# Reading an antibody interface on the Doc toxin

The target is Doc (death on curing), a bacterial toxin. The antibody Fv sits against one of its helices, the following loop and the N-terminus. Every structure and effect here is computed, so real binding may differ.

Target sequence: MIVRIAAKAERDLEAIGDRIAVDNPARALGFVSELRDKCFGLADFPERFPLVPRYEAHGVRHRVHGSYLIFYRVQPEIVFHVLHGATDYADVRFAS

Starting Fv: VH: QVQLQESGPGLVKPSETLSLTCTVSGFPISDEDWHWVRQAPGKGLEWLGVILDEEHKKYNTPFTSRLTISVDTSKNQFSLKLSSVTAADTAVYYCARGLGSAVGHWGQGTLVTVSS VL: EIVLTQSPDFQSVTPKEKVTITCRASQSVYSQFHWYQQKPDQSPKLLIKHVSYSASGIPSRFSGSGSGTDFTLTINSLEAEDAATYYCQQSLGGLLTFGQGTKLEIK

The two are predicted to dock like this:
């Protein structure tokens, strides 16, 4: 119901924005705003997006936006990470 | 650029069903939240409901028995049906795209008058 | 049902002055709170989302603040084009309600 964006997800958003801003500062702000909107939109029907394979028992889900994945859990509703879809998230720690 | 356009009859008889379609262009309808909001002449905004997909819909409480919102992804459209209308249902009807938990992009609105 | 009460209902304002519109929720809506502008014969336009984040293309003179039950829209240097009706809106639990509106007129 209430979506919290964890500190590590906020750092992910900042890093994404910084990467895009090298070439296009206005687009960086717009894209980060789009990602943040998708994070807050998880307040509605938070279980409609798929569980992440290999992390089902932890209740980790992801929502796609562009080439990025928003990783979150329900109860409490927390966005843990926002990562490029090409990232090997097997190395990513969701439980801390 | 996202564009939304409401279409449907501007005049509906009492007790009949009000039926509107929103055609979305410039953006795929799947993977987004789609809203209907109305505004009676000279009045404020009234949220009717939201559809994310056919399994995920919410309706404002007064409308749960009369309102159906549907989506047709092949036509990039979503629709509203409001049954058993009365003069109180006369309003401008807006379709809109969700933006986070806000309502971001709005159509032009279409006036629907309920009258004999 | 979460009720939003705006203040004032109507305000006649002078260009270049600071304008403040308030909205009070009947219970905490946390950060699930937004502001809209509607000019005569136009669709509503999103101004501020999630308390304080400006929507795309909104002039910097518009800002939002608040938390819990009390929220404020500020126009720091009013322009004539800002004459409109302003609505607050909450989205807690995915069930949306709007305030009754605040009409701003230019003196």
């Amino acid at each position: 119901m209430i979506v919290r964006i964890a500190a590590k997800a906020e750092r992910d958003l900042e890093a994404i924005g910084d990467r895009i801003a090298v070439d296009n500062p206005a687009r960086a702000l717009g894209f980060v705003s789009e990602l943040r909107d998708k994070c807050f939109g998880l307040a509605d029907f938070p279980e409609r997006f798929p569980l992440v394979p290999r992390y089902e028992a932890h209740g980790v889900r992801h929502r796609v936006h562009g080439s990025y994945l928003i990783f979150y859990r329900v109860q409490p509703e927390i966005v843990f990470h926002v990562l490029h879809g090409a990232t090997d998230y097997a190395d990513v720690r969701f439980a801390s | 650029q996202v564009q939304l356009q409401e279409s449907g009859p501007g005049l509906v008889k009492p007790s009949e069903t009000l039926s509107l379609t929103c055609t979305v262009s410039g953006f795929p309808i799947s993977d987004e939240d789609w809203h209907w909001v109305r505004q009676a002449p000279g009045k404020g905004l009234e949220w009717l409901g939201v559809i994310l997909d056919e399994e995920h819909k919410k309706y404002n409480t007064p409308f749960t028995s009369r309102l159906t919102i549907s989506v047709d992804t092949s036509k990039n459209q979503f629709s509203l049906k409001l049954s058993s209308v009365t003069a109180a249902d006369t309003a401008v009807y807006y379709c809109a795209r969700g933006l986070g938990s806000a309502v971001g992009h709005w159509g032009q609105g279409t006036l629907v008058t309920v009258s004999s | 049902e979460i009720v939003l009460t705006q203040s004032p209902d109507f305000q006649s304002v002078t260009p270049k002055e600071k304008v403040t519109i308030t909205c009070r929720a009947s219970q905490s809506v946390y950060s699930q709170f937004h502001w809209y502008q509607q000019k005569p014969d136009q669709s509503p336009k999103l101004l501020i989302k999630h308390v304080s984040y400006s929507a795309s293309g909104i002039p910097s003179r518009f800002s939002g603040s608040g938390s819990g039950t009390d929220f404020t829209l500020t126009i720091n240097s009013l322009e004539a084009e800002d004459a409109a009706t302003y609505y607050c809106q909450q989205s807690l639990g995915g069930l949306l309600t709007f305030g009754q509106g605040t009409k701003l007129e230019i003196k």

HC and LC are the antibody's heavy and light chains, and numbering is sequential along each chain. Doc's helix presents charged Arg36, Asp37 and Lys38 beside Phe40 and Gly41, while its loop adds Asp44, Phe45 and Arg48. Each mutant is compared with the baseline, the best design so far.

## The Doc helix and its surroundings

HC Gly100Tyr + Ser101Ala changes two CDR-H3 residues that graze Doc Gly41, with the glycine also near Doc Asp37. The predicted consequence is that binding worsens. No reliable pose emerges; possibly tyrosine is too large to sit so close to the helix.

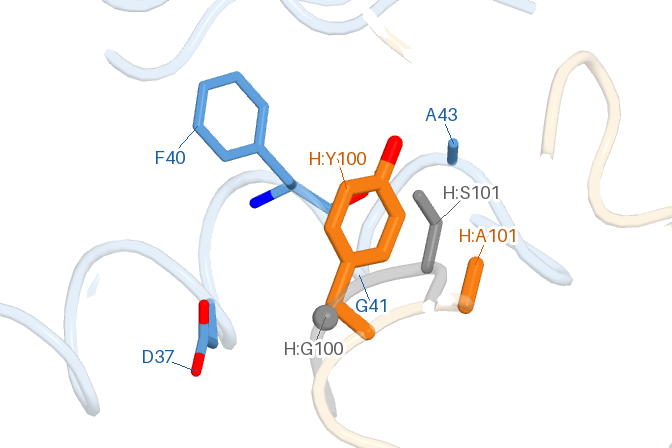
HC Gly100Tyr + Ser101Ala by Doc Asp37, Phe40, Gly41 and Ala43, with old side chains gray, new ones orange and target residues blue. The close-ups each come from a single predicted structure, whose polar contacts are dashed; the text follows the consensus of the predictions, so the two can differ.

In the baseline, the HC Asp31 backbone hydrogen-bonds to Doc Lys38, HC Lys58 rests on Doc Phe45, and LC Tyr53 lies against Doc Arg36. HC Asp31Tyr + HC Lys58Phe + LC Tyr53Glu is predicted to make the antibody bind far worse. Its placement is uncertain, so the contacts cannot tell us which mutation is responsible.

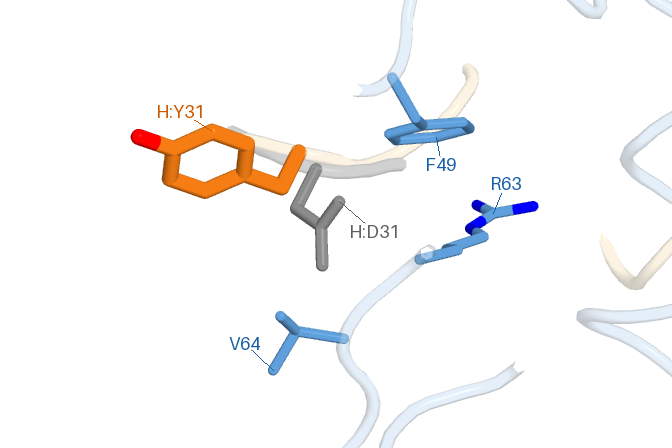
HC Asp31Tyr overlaid on the baseline pose, with Doc Phe49, Arg63 and Val64.

HC Gly100Arg + LC Lys49Ser replaces the glycine by the helix and a framework lysine that hydrogen-bonds to Doc Ser33 and salt-bridges Doc Asp37. Predicted affinity is reduced, and the starting design remains the baseline. There is no dependable pose, but crowding and loss of the lysine's polar contacts are both plausible causes.

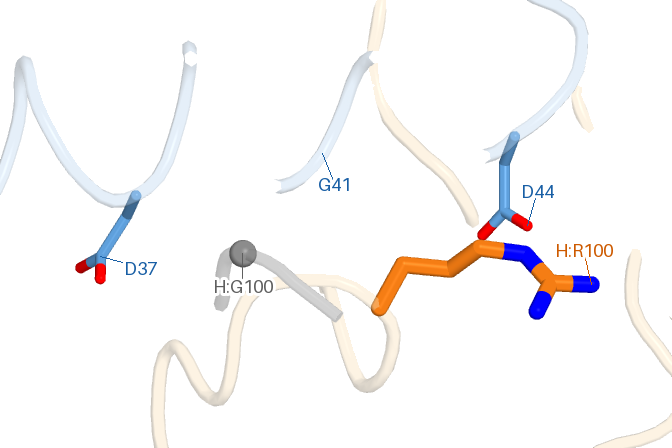
HC Gly100Arg overlaid on the baseline pose, with Doc Asp37, Gly41 and Asp44.

## CDR-H1 and the charges facing it

HC Asp33Glu lengthens an acid that sits near the like charge of Doc Asp44. One would expect this mutant to bind more tightly than the baseline, and it is carried forward. The glutamate remains near Asp44 but forms a salt bridge with Doc Arg48, so the extra methylene probably supplies the necessary reach.

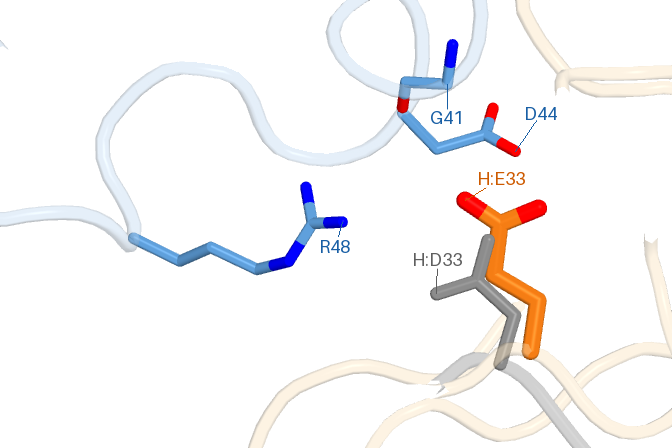
HC Asp33Glu with Doc Gly41, Asp44 and Arg48.

HC Glu32Gln + LC Ser31Gln neutralizes the salt-bridge partner of Doc Lys38 and extends a serine with no steady target contact. In the prediction, binding improves, and both mutations enter the baseline. HC Gln32 only brushes Lys38, but LC Gln31 now lies against Doc Phe40, and HC Arg97 is no longer close to the like charge of Lys38. Either change might offset the lost bridge.

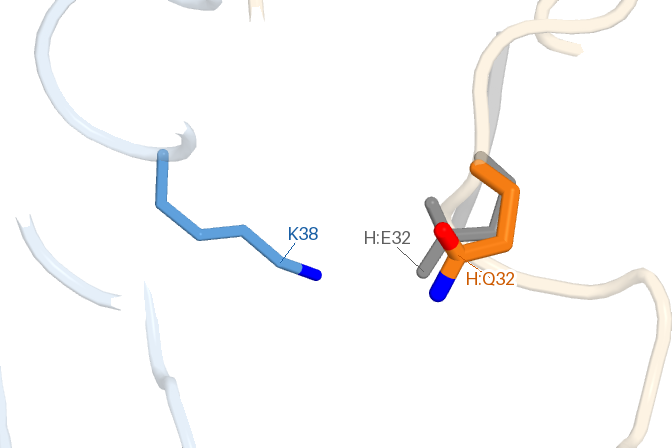
HC Glu32Gln beside Doc Lys38.

## Around Doc's two phenylalanines

HC His56Tyr + HC Gly98Ala + LC Gly93Asn alters a histidine lying on Doc Phe45 and Arg48, an HC glycine with no steady contact, and an LC glycine skimming Doc Met1 and Asp44. Together they make the modelled antibody bind worse. The tyrosine keeps the histidine's partners, the alanine gains none, and the asparagine hydrogen-bonds to the Met1 backbone. These contacts don't explain the decline.

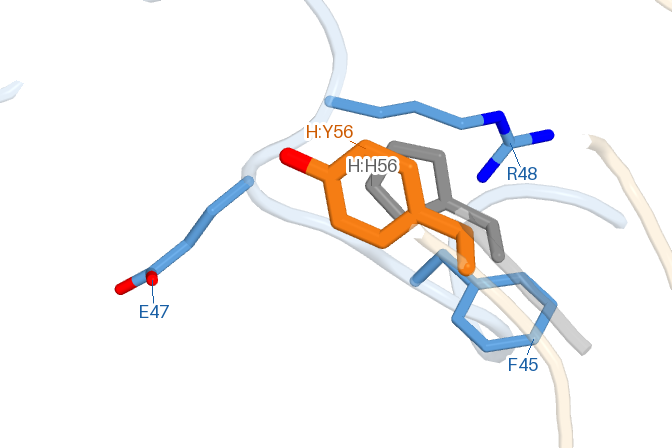
HC His56Tyr with Doc Phe45, Glu47 and Arg48.

HC Gly98Leu + LC Gln31Ser enlarges that same HC glycine and shortens the side chain on Doc Phe40. Computed affinity goes down, so neither is kept. The serine still meets Phe40, and the leucine finds no steady partner on Doc. Serine may cover the ring less well, or leucine may strain CDR-H3.

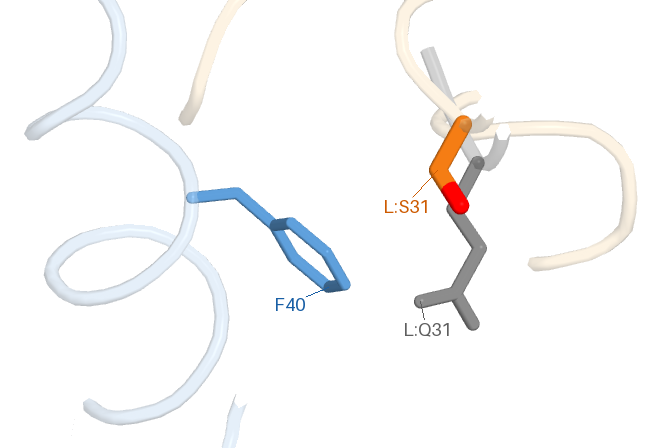
LC Gln31Ser beside Doc Phe40.

In this baseline, HC Glu33 only lightly contacts Doc Gly41, Arg48 and Arg63, HC Leu52 sits on Doc Phe45 and Arg48, and LC Lys49 holds Doc Ser33 and Asp37. One would expect HC Glu33Gln + HC Leu52Glu + LC Lys49Tyr to bind much more weakly. It cannot be placed reliably. Likely costs are an acid against Phe45 and the missing bridge to Asp37.

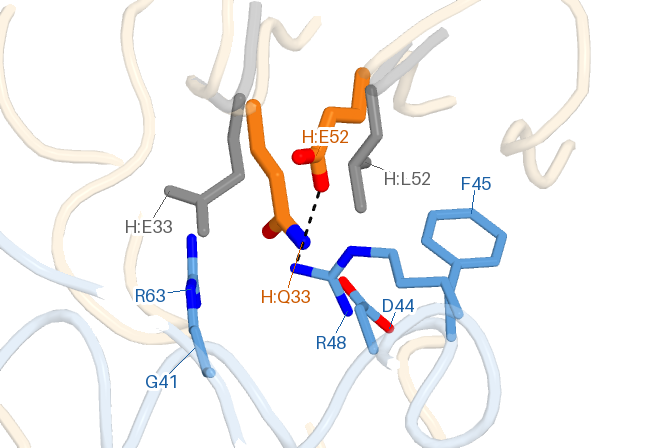
HC Leu52Glu + Glu33Gln with Doc Asp44, Phe45, Arg48 and Arg63.

HC Gln32Glu + Leu52Val + Gly98Ala changes the glutamine brushing Doc Lys38, the leucine on Doc Phe45 and Arg48, and the noncontacting glycine. The computed result is that binding improves, and all three are carried forward. The salt bridge to Lys38 returns, although HC Arg97 is again near that lysine. Valine keeps both partners and alanine has no steady one. The bridge or a neater valine fit could be responsible, but neither is isolated.

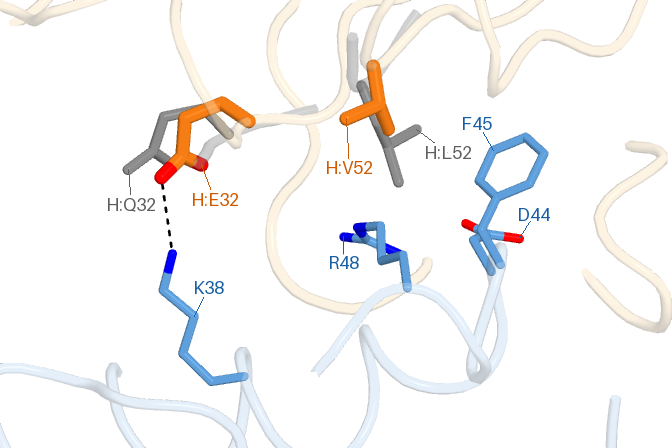
HC Leu52Val + Gln32Glu with Doc Lys38, Asp44, Phe45 and Arg48.

## The LC framework and CDR-H3 at Doc Asp37

LC Lys49Trp changes only the lysine that engages Doc Ser33 and Asp37. It makes the antibody bind worse in the prediction and is dropped. Tryptophan lies across Doc Arg36, Asp37 and Phe40, HC Arg97 picks up a salt bridge to Asp37, and LC Gln31 loses Phe40. The new contacts apparently do not repay the loss of the original arrangement.

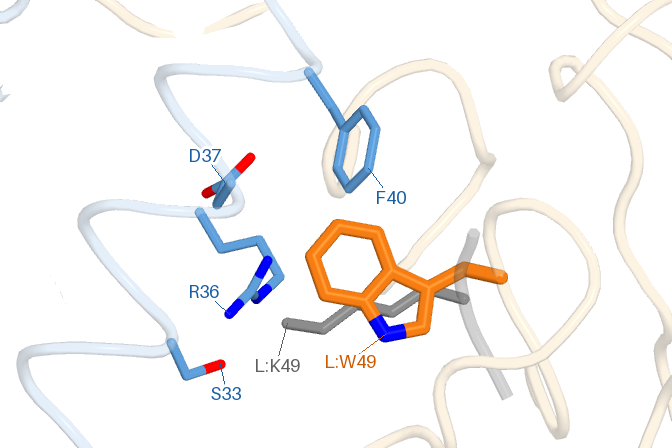
LC Lys49Trp with Doc Ser33, Arg36, Asp37 and Phe40.

HC His56Tyr + Gly100Ser swaps the ring on Doc Phe45 and Arg48 and adds a side chain where glycine skims Doc Asp37, Phe40 and Gly41. Predicted affinity is sharply reduced, with no trustworthy pose. The same tyrosine allowed a pose earlier, which suggests that even serine may be too large here.

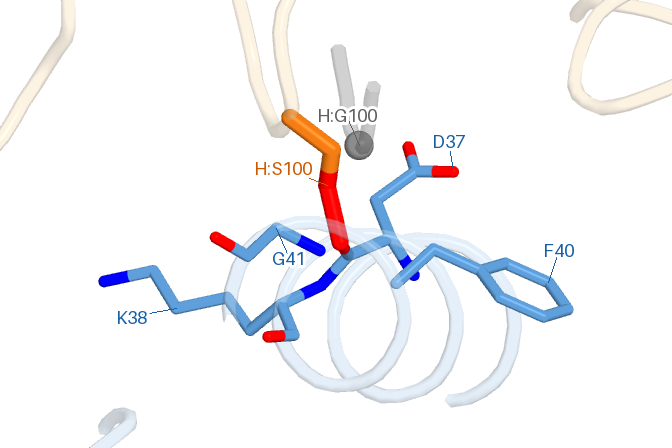
HC Gly100Ser with Doc Asp37, Lys38, Phe40 and Gly41.

HC Ser101Glu + LC Gln31Phe + LC Lys49His replaces a serine grazing Doc Phe40 and Gly41, the glutamine on Phe40, and the lysine bridging to Doc Asp37. One would expect far weaker binding than the baseline's. The glutamate meets Doc Ala43, the phenylalanine meets Doc Ile2, and the histidine rests on Phe40. The Asp37 bridge is gone, as is a hydrogen bond from LC Tyr53 to Doc Arg36, and those polar losses probably matter.

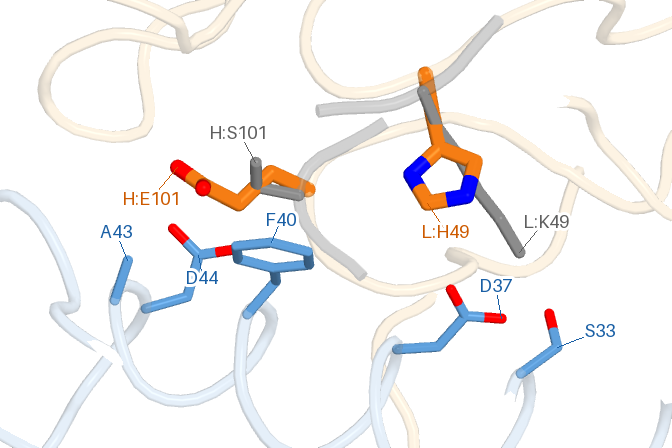
LC Lys49His + HC Ser101Glu with Doc Ser33, Asp37, Phe40 and Ala43.

## Doc's N-terminus and the CDR-H2 patch

HC Val52Leu + LC Gly93Asn enlarges the valine on Doc Phe45 and Arg48 and the glycine just reaching Doc Met1. Modelled binding worsens, so the baseline stands. Leucine keeps both partners and asparagine hydrogen-bonds to the Met1 backbone, but HC His56 loses Arg48. Leucine may displace its neighbor, though the asparagine also appeared in an earlier unfavorable mutant.

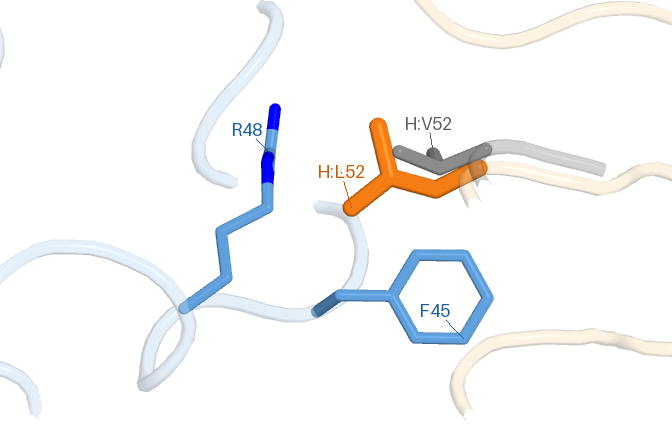
HC Val52Leu with Doc Phe45 and Arg48.

HC Gly100Ser + LC Tyr30Arg + LC Gly93Ile changes the glycine by the helix, the tyrosine against Doc Ile2, and the glycine near Doc Met1. The set is predicted to make the antibody bind far worse. No pose is convincing; crowding at either glycine, or losing the aromatic cover on Ile2, could contribute.

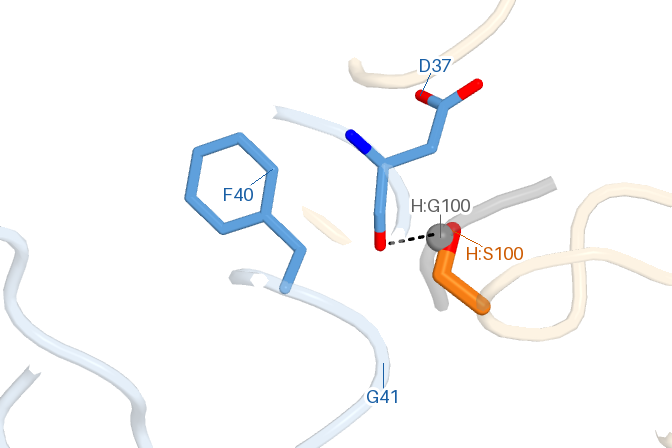
HC Gly100Ser with Doc Asp37, Phe40 and Gly41.

HC Glu32Ile + Val52Asp makes the partner of Doc Lys38 nonpolar and the residue on Doc Phe45 and Arg48 acidic. Expected affinity falls steeply, and neither mutation is kept. The pose is unresolved, but isoleucine cannot form the salt bridge, and burying an acid against Phe45 is probably costly even with Arg48 nearby.

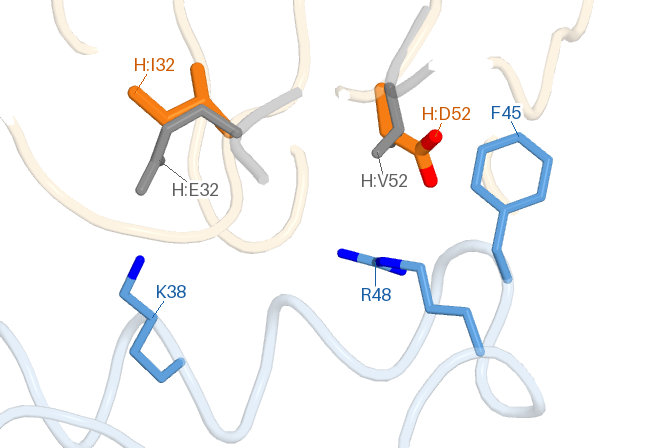
HC Val52Asp + Glu32Ile overlaid on the baseline pose, with Doc Lys38, Phe45 and Arg48.

## The whole interface

The best design carries HC Asp33Glu + HC Leu52Val + HC Gly98Ala + LC Ser31Gln. It is predicted to bind far better than the start, with moderate confidence in the modelled interface.

Its sequence: VH: QVQLQESGPGLVKPSETLSLTCTVSGFPISDEEWHWVRQAPGKGLEWLGVIVDEEHKKYNTPFTSRLTISVDTSKNQFSLKLSSVTAADTAVYYCARALGSAVGHWGQGTLVTVSS VL: EIVLTQSPDFQSVTPKEKVTITCRASQSVYQQFHWYQQKPDQSPKLLIKHVSYSASGIPSRFSGSGSGTDFTLTINSLEAEDAATYYCQQSLGGLLTFGQGTKLEIK

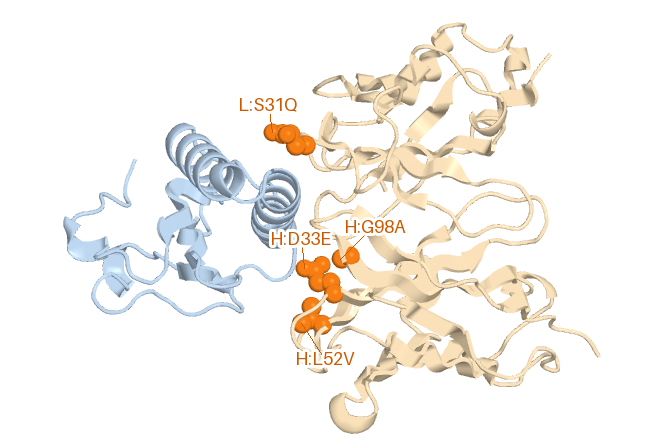
The final complex, with Doc pale blue, the antibody pale orange and side chains that differ from the start as orange spheres.

The predictions favor matched charges: LC Lys49 for Doc Asp37, and HC Glu33, rather than the shorter aspartate, for Doc Arg48. HC Glu32 pairs with Doc Lys38, although glutamine there also appears in a favored mutant.

They also favor a compact nonpolar residue at HC 52, which joins HC His56 and Lys58 around Doc Phe45. LC Gln31 and His50 cover Doc Phe40, while LC Tyr30 and Tyr53 meet Doc Ile2 and Arg36, respectively.

On this evidence, avoid replacing LC Lys49, putting an acid at HC 52, or adding side chains at HC Gly100 and LC Gly93. Only the lysine warning is backed by a single mutation; the others are inferred from combinations.